Interviewer: How can a helix grip a surface that mixes aromatic rings, charged side chains and exposed backbone? That is the problem posed by this site on a eukaryotic glutaredoxin domain-containing protein.

The target: MPAVNPAKELVKENKAIIFSATYCPYCRKAKDVLKSTGAKFKIVEVDVEKKGNELRKGLYSLTGRTSVPAVFVHGKFIGGCNDGPGVVPLQKKGKLVPLLKEAGAL

The starting minibinder: SRRLKERTLRELERERDRYLRTRRIDRRDYEDLLRRIAYEFRGVRDIAESMRGMLRYAEEQGPSSEERYYALIDFYDNLRRNY

Predicted starting complex, target first:
């Protein structure tokens, strides 16, 4: 169980990644903010993934939350849409693009 | 009112905790709670949009899908952390 965390593996494999659900308006907003930067990022829609529940449990192990959106840049959890701190306030403060550049996702 | 919304959020939290503890959900009680939340928060944009998305998703997943319940957890977490 602790030896294999599919969410952790995806976070390690991608410079920027969002765990998302297709029905979630907060996820749609977070994806729009990320797209607006021009960054390359992986999108994982946990509600259509075959092992989506395992991905959510893996997110809980990494962040203390099963919920989406969950955004990671350079292996670090930067929050969701408006929380933890989240891509919206990070973009508003001018901090999102530098994080993406440091990760090489821009 | 704020007091009514807070009481409703605590009720939603209790339903989340019940599911996490028992892995069981009474579908009628769950759906009634969602409808009550949608009504009580009908003037709050993010909540109304999330409720519609969650209900649509739940209808598409069928009666026993664990994914229905994750939609409730997503809703609670995003609502709680943004309010």

Designer: Its third and fourth helices face the site. All structures and binding outcomes here are computed predictions, not observations. Each candidate is compared with its parent, the best design so far.

Interviewer: How do E49K, Y70A, D74S and D77E together look for binding?

Designer: Poor; predicted binding deteriorates, with no reliable pose. The parent's Asp74 forms a salt bridge with target Arg56 and hydrogen-bonds to Tyr23 and the Val68 backbone. Serine lacks that charge, and alanine lacks Tyr70's packing ring, but the changes can't be judged separately.

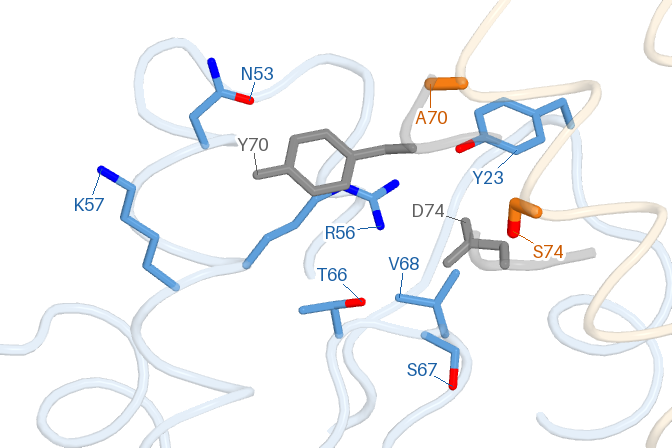
D74S and Y70A near target Tyr23, Asn53 and Arg56, with old side chains gray, new ones orange and target residues blue. Dashes in these pictures mark polar contacts in a single prediction; only those that persist from model to model count as bonds in the text.

Interviewer: Would you expect E67R, A71L, D74K and D77E to help?

Designer: No, they should hinder engagement, and the placement becomes uncertain. Lys74 would bring positive charge toward target Arg56, while Leu71 might crowd target Tyr23.

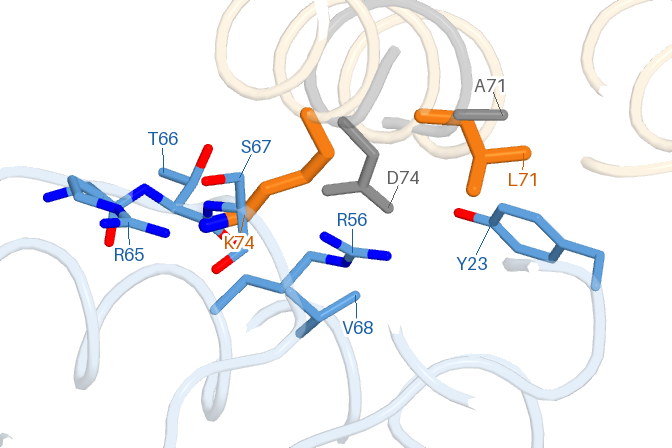
D74K and A71L overlaid on the parent's pose, near target Tyr23 and Arg56.

Interviewer: Does the E66M, E67W, Y70E, A71R candidate bind less or more avidly?

Designer: Less avidly, by prediction, with no settled arrangement. Methionine can't replace Glu66's hydrogen bond to target Asn53, and Tyr70's ring no longer covers target Asn53 and Arg56. Either could contribute.

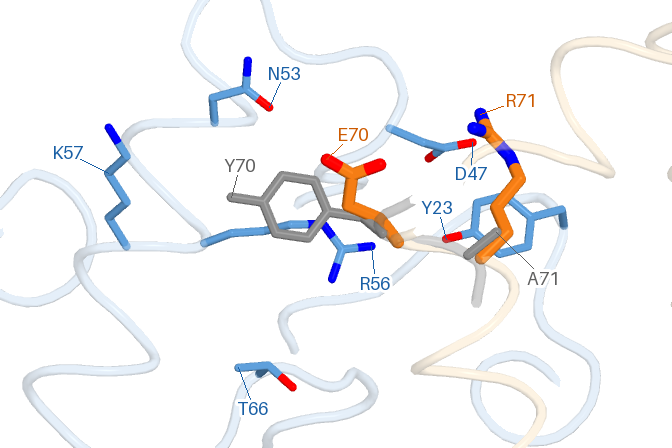
Y70E and A71R near target Tyr23, Asn53 and Arg56.

Interviewer: How does binding shift with D74F alone?

Designer: Downward in the model, which finds no convincing complex. Phenylalanine offers neither charge nor hydrogen bonding, so this isolated change suggests that Asp74's polar contacts matter.

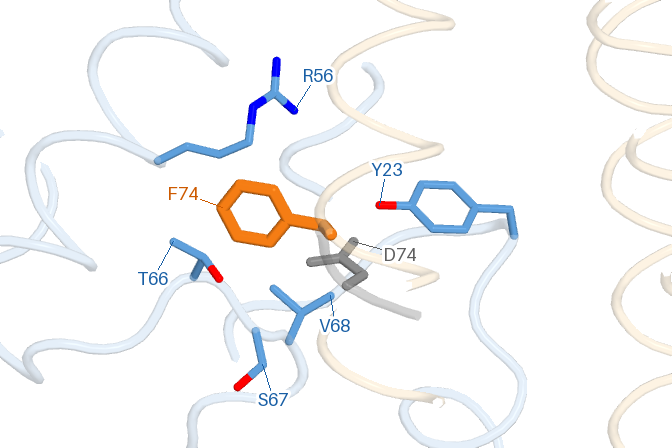
D74F near target Tyr23, Arg56 and Val68.

Interviewer: Will D46A, E67R, Y70S and D74T strengthen engagement?

Designer: No, it is predicted to weaken, and the docking is unclear. Threonine can hydrogen-bond but can't form a salt bridge with target Arg56, and serine offers less packing than Tyr70. Both are plausible causes.

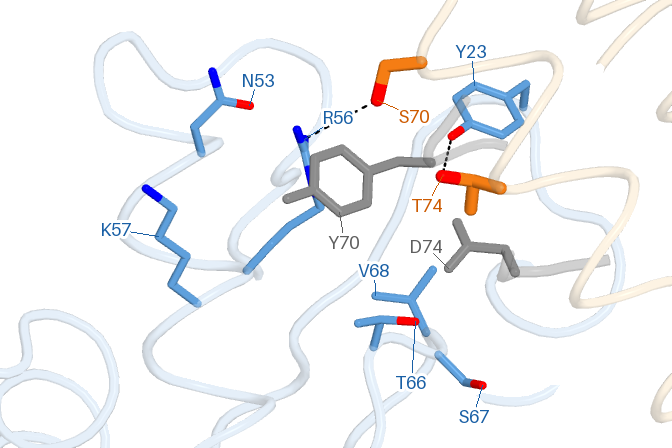
D74T and Y70S near target Tyr23, Asn53 and Arg56.

Interviewer: Does N78D improve or worsen binding?

Designer: It worsens predicted binding and leaves the pose in doubt. The parent's Asn78 rests against target Tyr26 and hydrogen-bonds to the Val68 backbone. Aspartate is similar in size, so the likely trouble is its charge or the loss of the amide's hydrogen-bond donor.

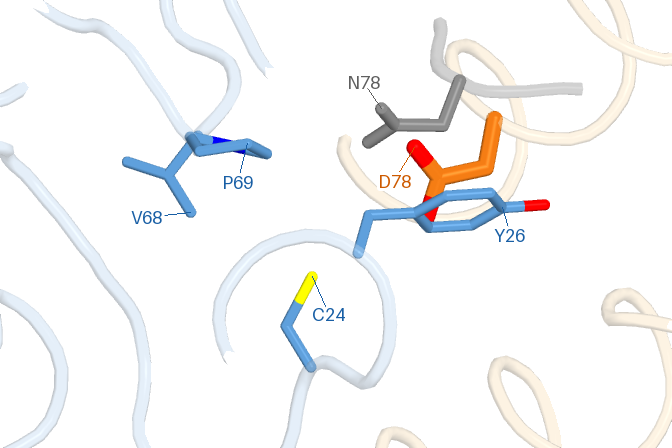
N78D overlaid on the parent's pose, near target Tyr26 and Val68.

Interviewer: How does A71K look?

Designer: Poor; computed binding falls, without a dependable pose. Little Ala71 sits against target Tyr23, where a long, charged side chain may not fit.

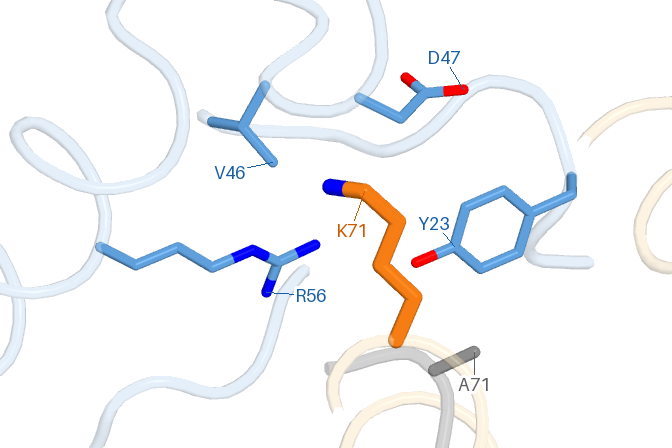
A71K near target Tyr23, Asp47 and Arg56.

Interviewer: Would you expect D74M to help?

Designer: No, it should hinder binding, and no clear complex emerges. Methionine is flexible, but presumably that can't compensate for leaving target Arg56 and the Val68 backbone without their polar partner.

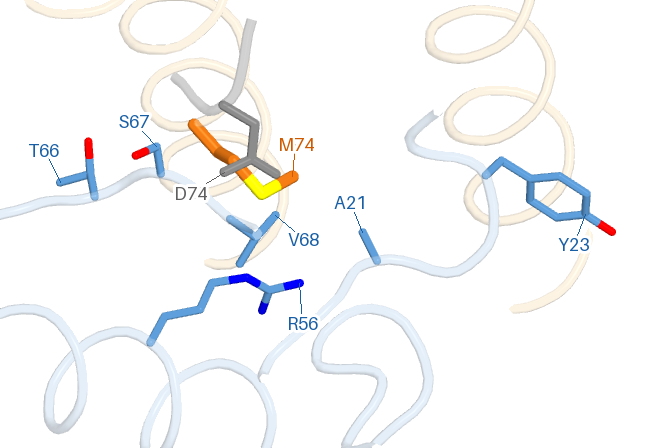
D74M near target Tyr23, Arg56 and Val68.

Interviewer: Does the D74W candidate bind less or more avidly?

Designer: Less avidly, the model suggests, with its position unresolved. Tryptophan could stack on target Tyr23 in principle, but it is bulky and lacks aspartate's hydrogen-bond acceptors.

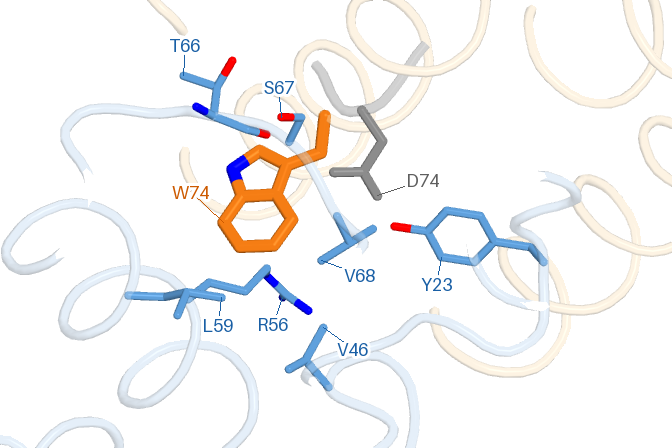
D74W near target Tyr23, Arg56 and Val68.

Interviewer: How does binding shift with E67F, Y70H, A71E and R81Q?

Designer: Predicted binding shifts downward, with no trustworthy pose. Gln81 removes a positive charge near target Arg65, which seems sensible, but any benefit may be outweighed by altering the packing of binder Tyr70 and Ala71.

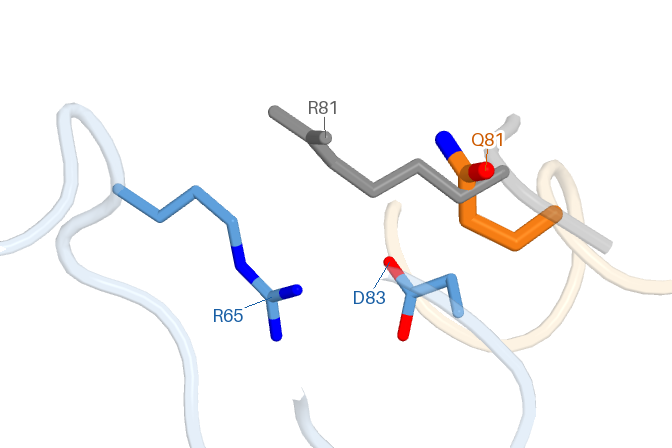
R81Q near target Arg65 and Asp83.

Interviewer: Will S50F, Y57S, Q61R and R81Y strengthen engagement?

Designer: Yes, the predicted gain is large, and this becomes the parent. Ser50 touched only target Pro25, whereas Phe50 spreads across Tyr23, Cys24, Pro25 and Tyr26. Binder Ser57 still meets target Tyr23, and Arg61 newly reaches target Val48. Tyr81 keeps the packing on target Arg65 and Asp83 without the like-charge pairing.

Elsewhere, binder Asp46 gains a hydrogen bond to target Tyr26, Glu66 a salt bridge with target Lys57, and Asp74 packing on target Tyr23. Broader nonpolar coverage and less repulsion could explain the gain, though no single change can take the credit.

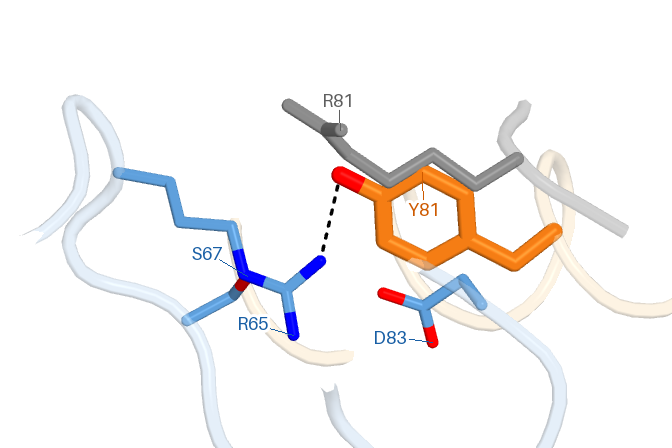
R81Y near target Arg65, Ser67 and Asp83.

Interviewer: Do E67L, Y70N, A71E and Y83M improve or worsen binding?

Designer: They worsen it greatly in the prediction. Tyr70 lay against target Asn53, Arg56 and Thr66; Asn70 retains only Arg56. Glu71 still touches target Tyr23, while Leu67 and Met83 make no steady contact. Binder Met54 also leaves target Tyr23, and Glu66 loses its salt bridge, suggesting a generally looser fit.

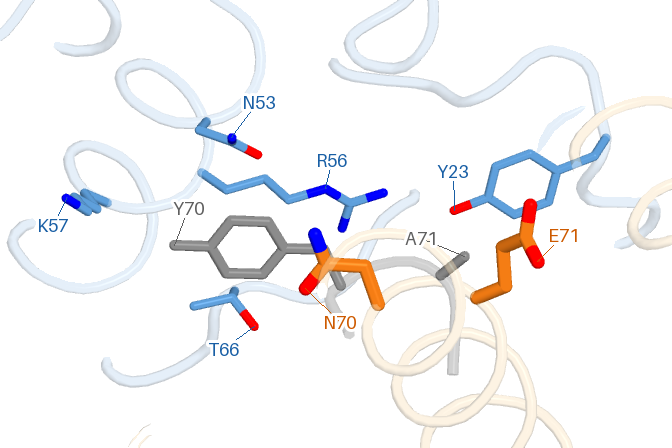
Y70N and A71E near target Tyr23, Asn53, Arg56 and Thr66.

Interviewer: How does R16L look?

Designer: Promising: predicted binding improves, making this the new parent. Position 16, on the binder's first helix, has no steady target contact before or after, and Ser57's packing on target Tyr23 fades. The contacts don't explain the gain.

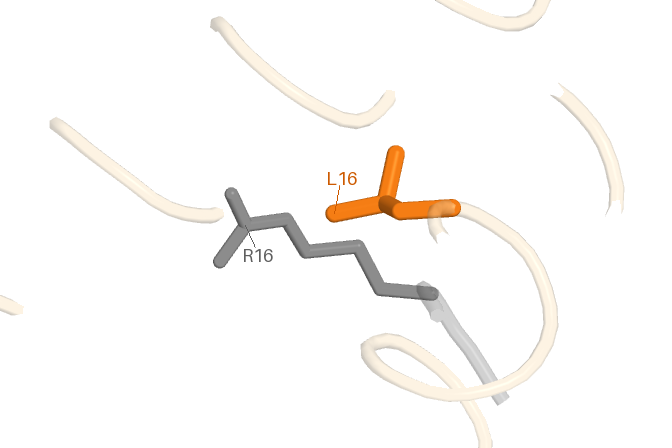
R16L with the old binder overlaid on the new pose, and no target residue close enough to draw.

Interviewer: Would you expect E49R to help?

Designer: No, it should hinder engagement severely, and the pose is no longer credible. In this parent, Glu49 packs against target Pro25 and forms a salt bridge with Arg28. Reversing the charge probably turns attraction into repulsion.

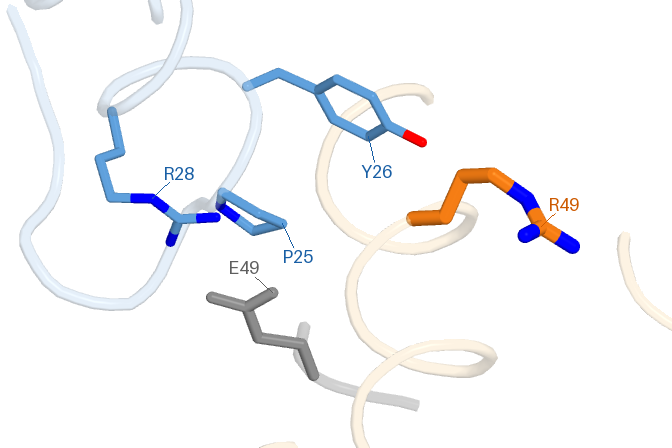
E49R overlaid on the parent's pose, near target Pro25 and Arg28.

Interviewer: Does the G53P, M54I, R61F, D74W candidate bind less or more avidly?

Designer: Far less avidly, as computed, with no firm placement. Trp74 again removes aspartate's polar contacts. Proline may also distort the binder's third helix, just where Met54 meets target Tyr23.

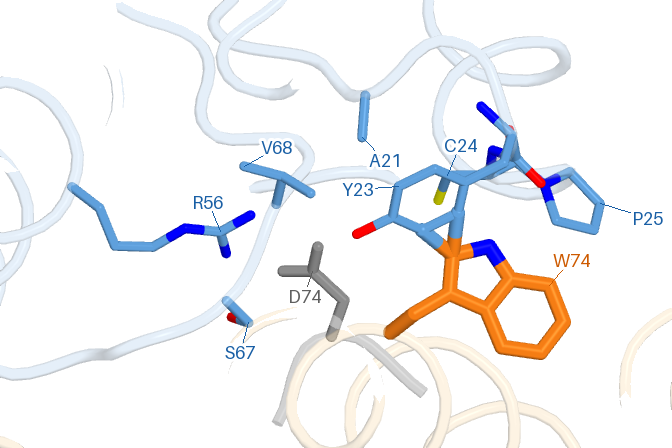
D74W near target Tyr23, Pro25, Arg56 and Val68.

Interviewer: How does binding shift with M54K, E66V, Y70D and N82H?

Designer: Sharply downward in the model, leaving the geometry uncertain. Valine can't reproduce Glu66's polar links to target Asn53 and Lys57. The other changes replace binder residues that touched target Tyr23, Arg56 and Tyr26, so the blame can't be assigned.

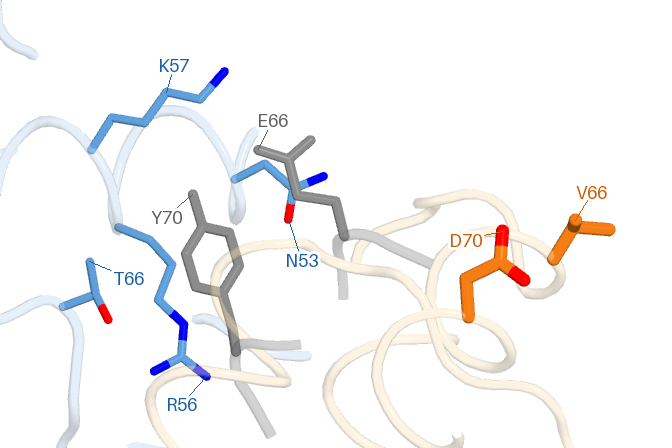
Y70D and E66V overlaid on the parent's pose, near target Asn53, Arg56 and Lys57.

Interviewer: Will S57A, N78K, Y81L and N82V strengthen engagement?

Designer: No, it is expected to be much weaker, with no well-defined complex. Lysine may be too long for Asn78's bond to the target backbone, and valine can't keep binder Asn82's hydrogen bond to the target's own Asn82. Leu81 also removes the ring lying on target Asp83.

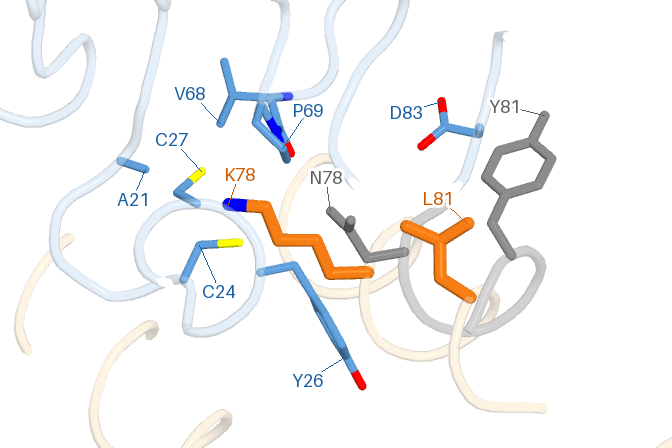
N78K and Y81L overlaid on the parent's pose, near target Tyr26, Val68 and Asp83.

Interviewer: Do F50I, R61Q, E66D and D74A improve or worsen binding?

Designer: They worsen predicted binding substantially, and the pose can't be trusted. Alanine strips away Asp74's polar contacts, isoleucine lacks Phe50's broad face, and Asp66 may fall short of target Lys57. Their separate effects are unknown.

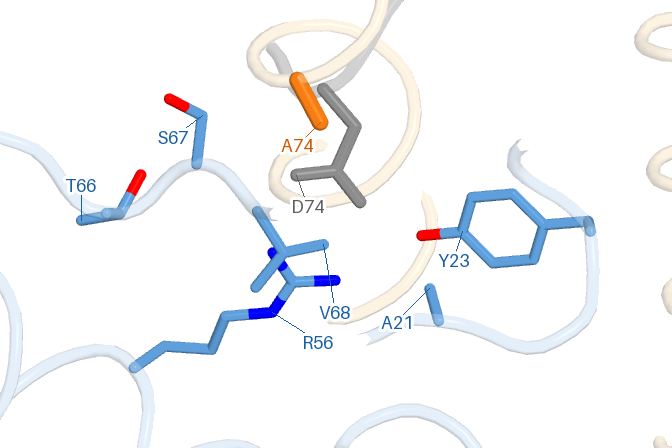
D74A overlaid on the parent's pose, near target Tyr23, Arg56 and Val68.

Interviewer: Which design comes out best?

Designer: The one carrying R16L, S50F, Y57S, Q61R and R81Y. It has a confidently modelled interface and is predicted to bind far better than the start.

Its sequence: SRRLKERTLRELERELDRYLRTRRIDRRDYEDLLRRIAYEFRGVRDIAEFMRGMLRSAEERGPSSEERYYALIDFYDNLRYNY

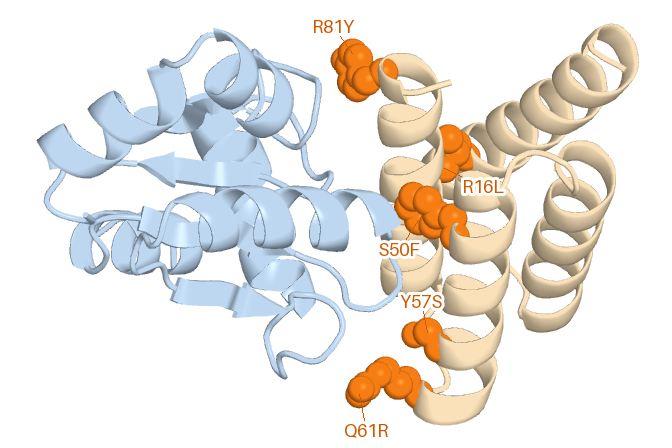
The final complex, with the target pale blue, the binder pale orange and side chains that differ from the start as orange spheres.

Interviewer: What does this target want from a binder?

Designer: The predictions favor acidic side chains facing its basic ones: binder Asp74 at Arg56, Glu49 at Arg28 and Glu66 at Lys57. They favor Asp74 and a neutral Asn78 bonding to the target's Val68 backbone, and a small residue at binder position 71 against target Tyr23.

They also favor aromatic packing, though that evidence comes from combined changes: binder Phe50 over target Tyr23 through Tyr26, Tyr70 across target Asn53, Arg56 and Thr66, and Tyr81 on target Asp83. They argue against nonpolar bulk at binder position 74, positive charge at 49, aspartate at 78 and lysine at 71.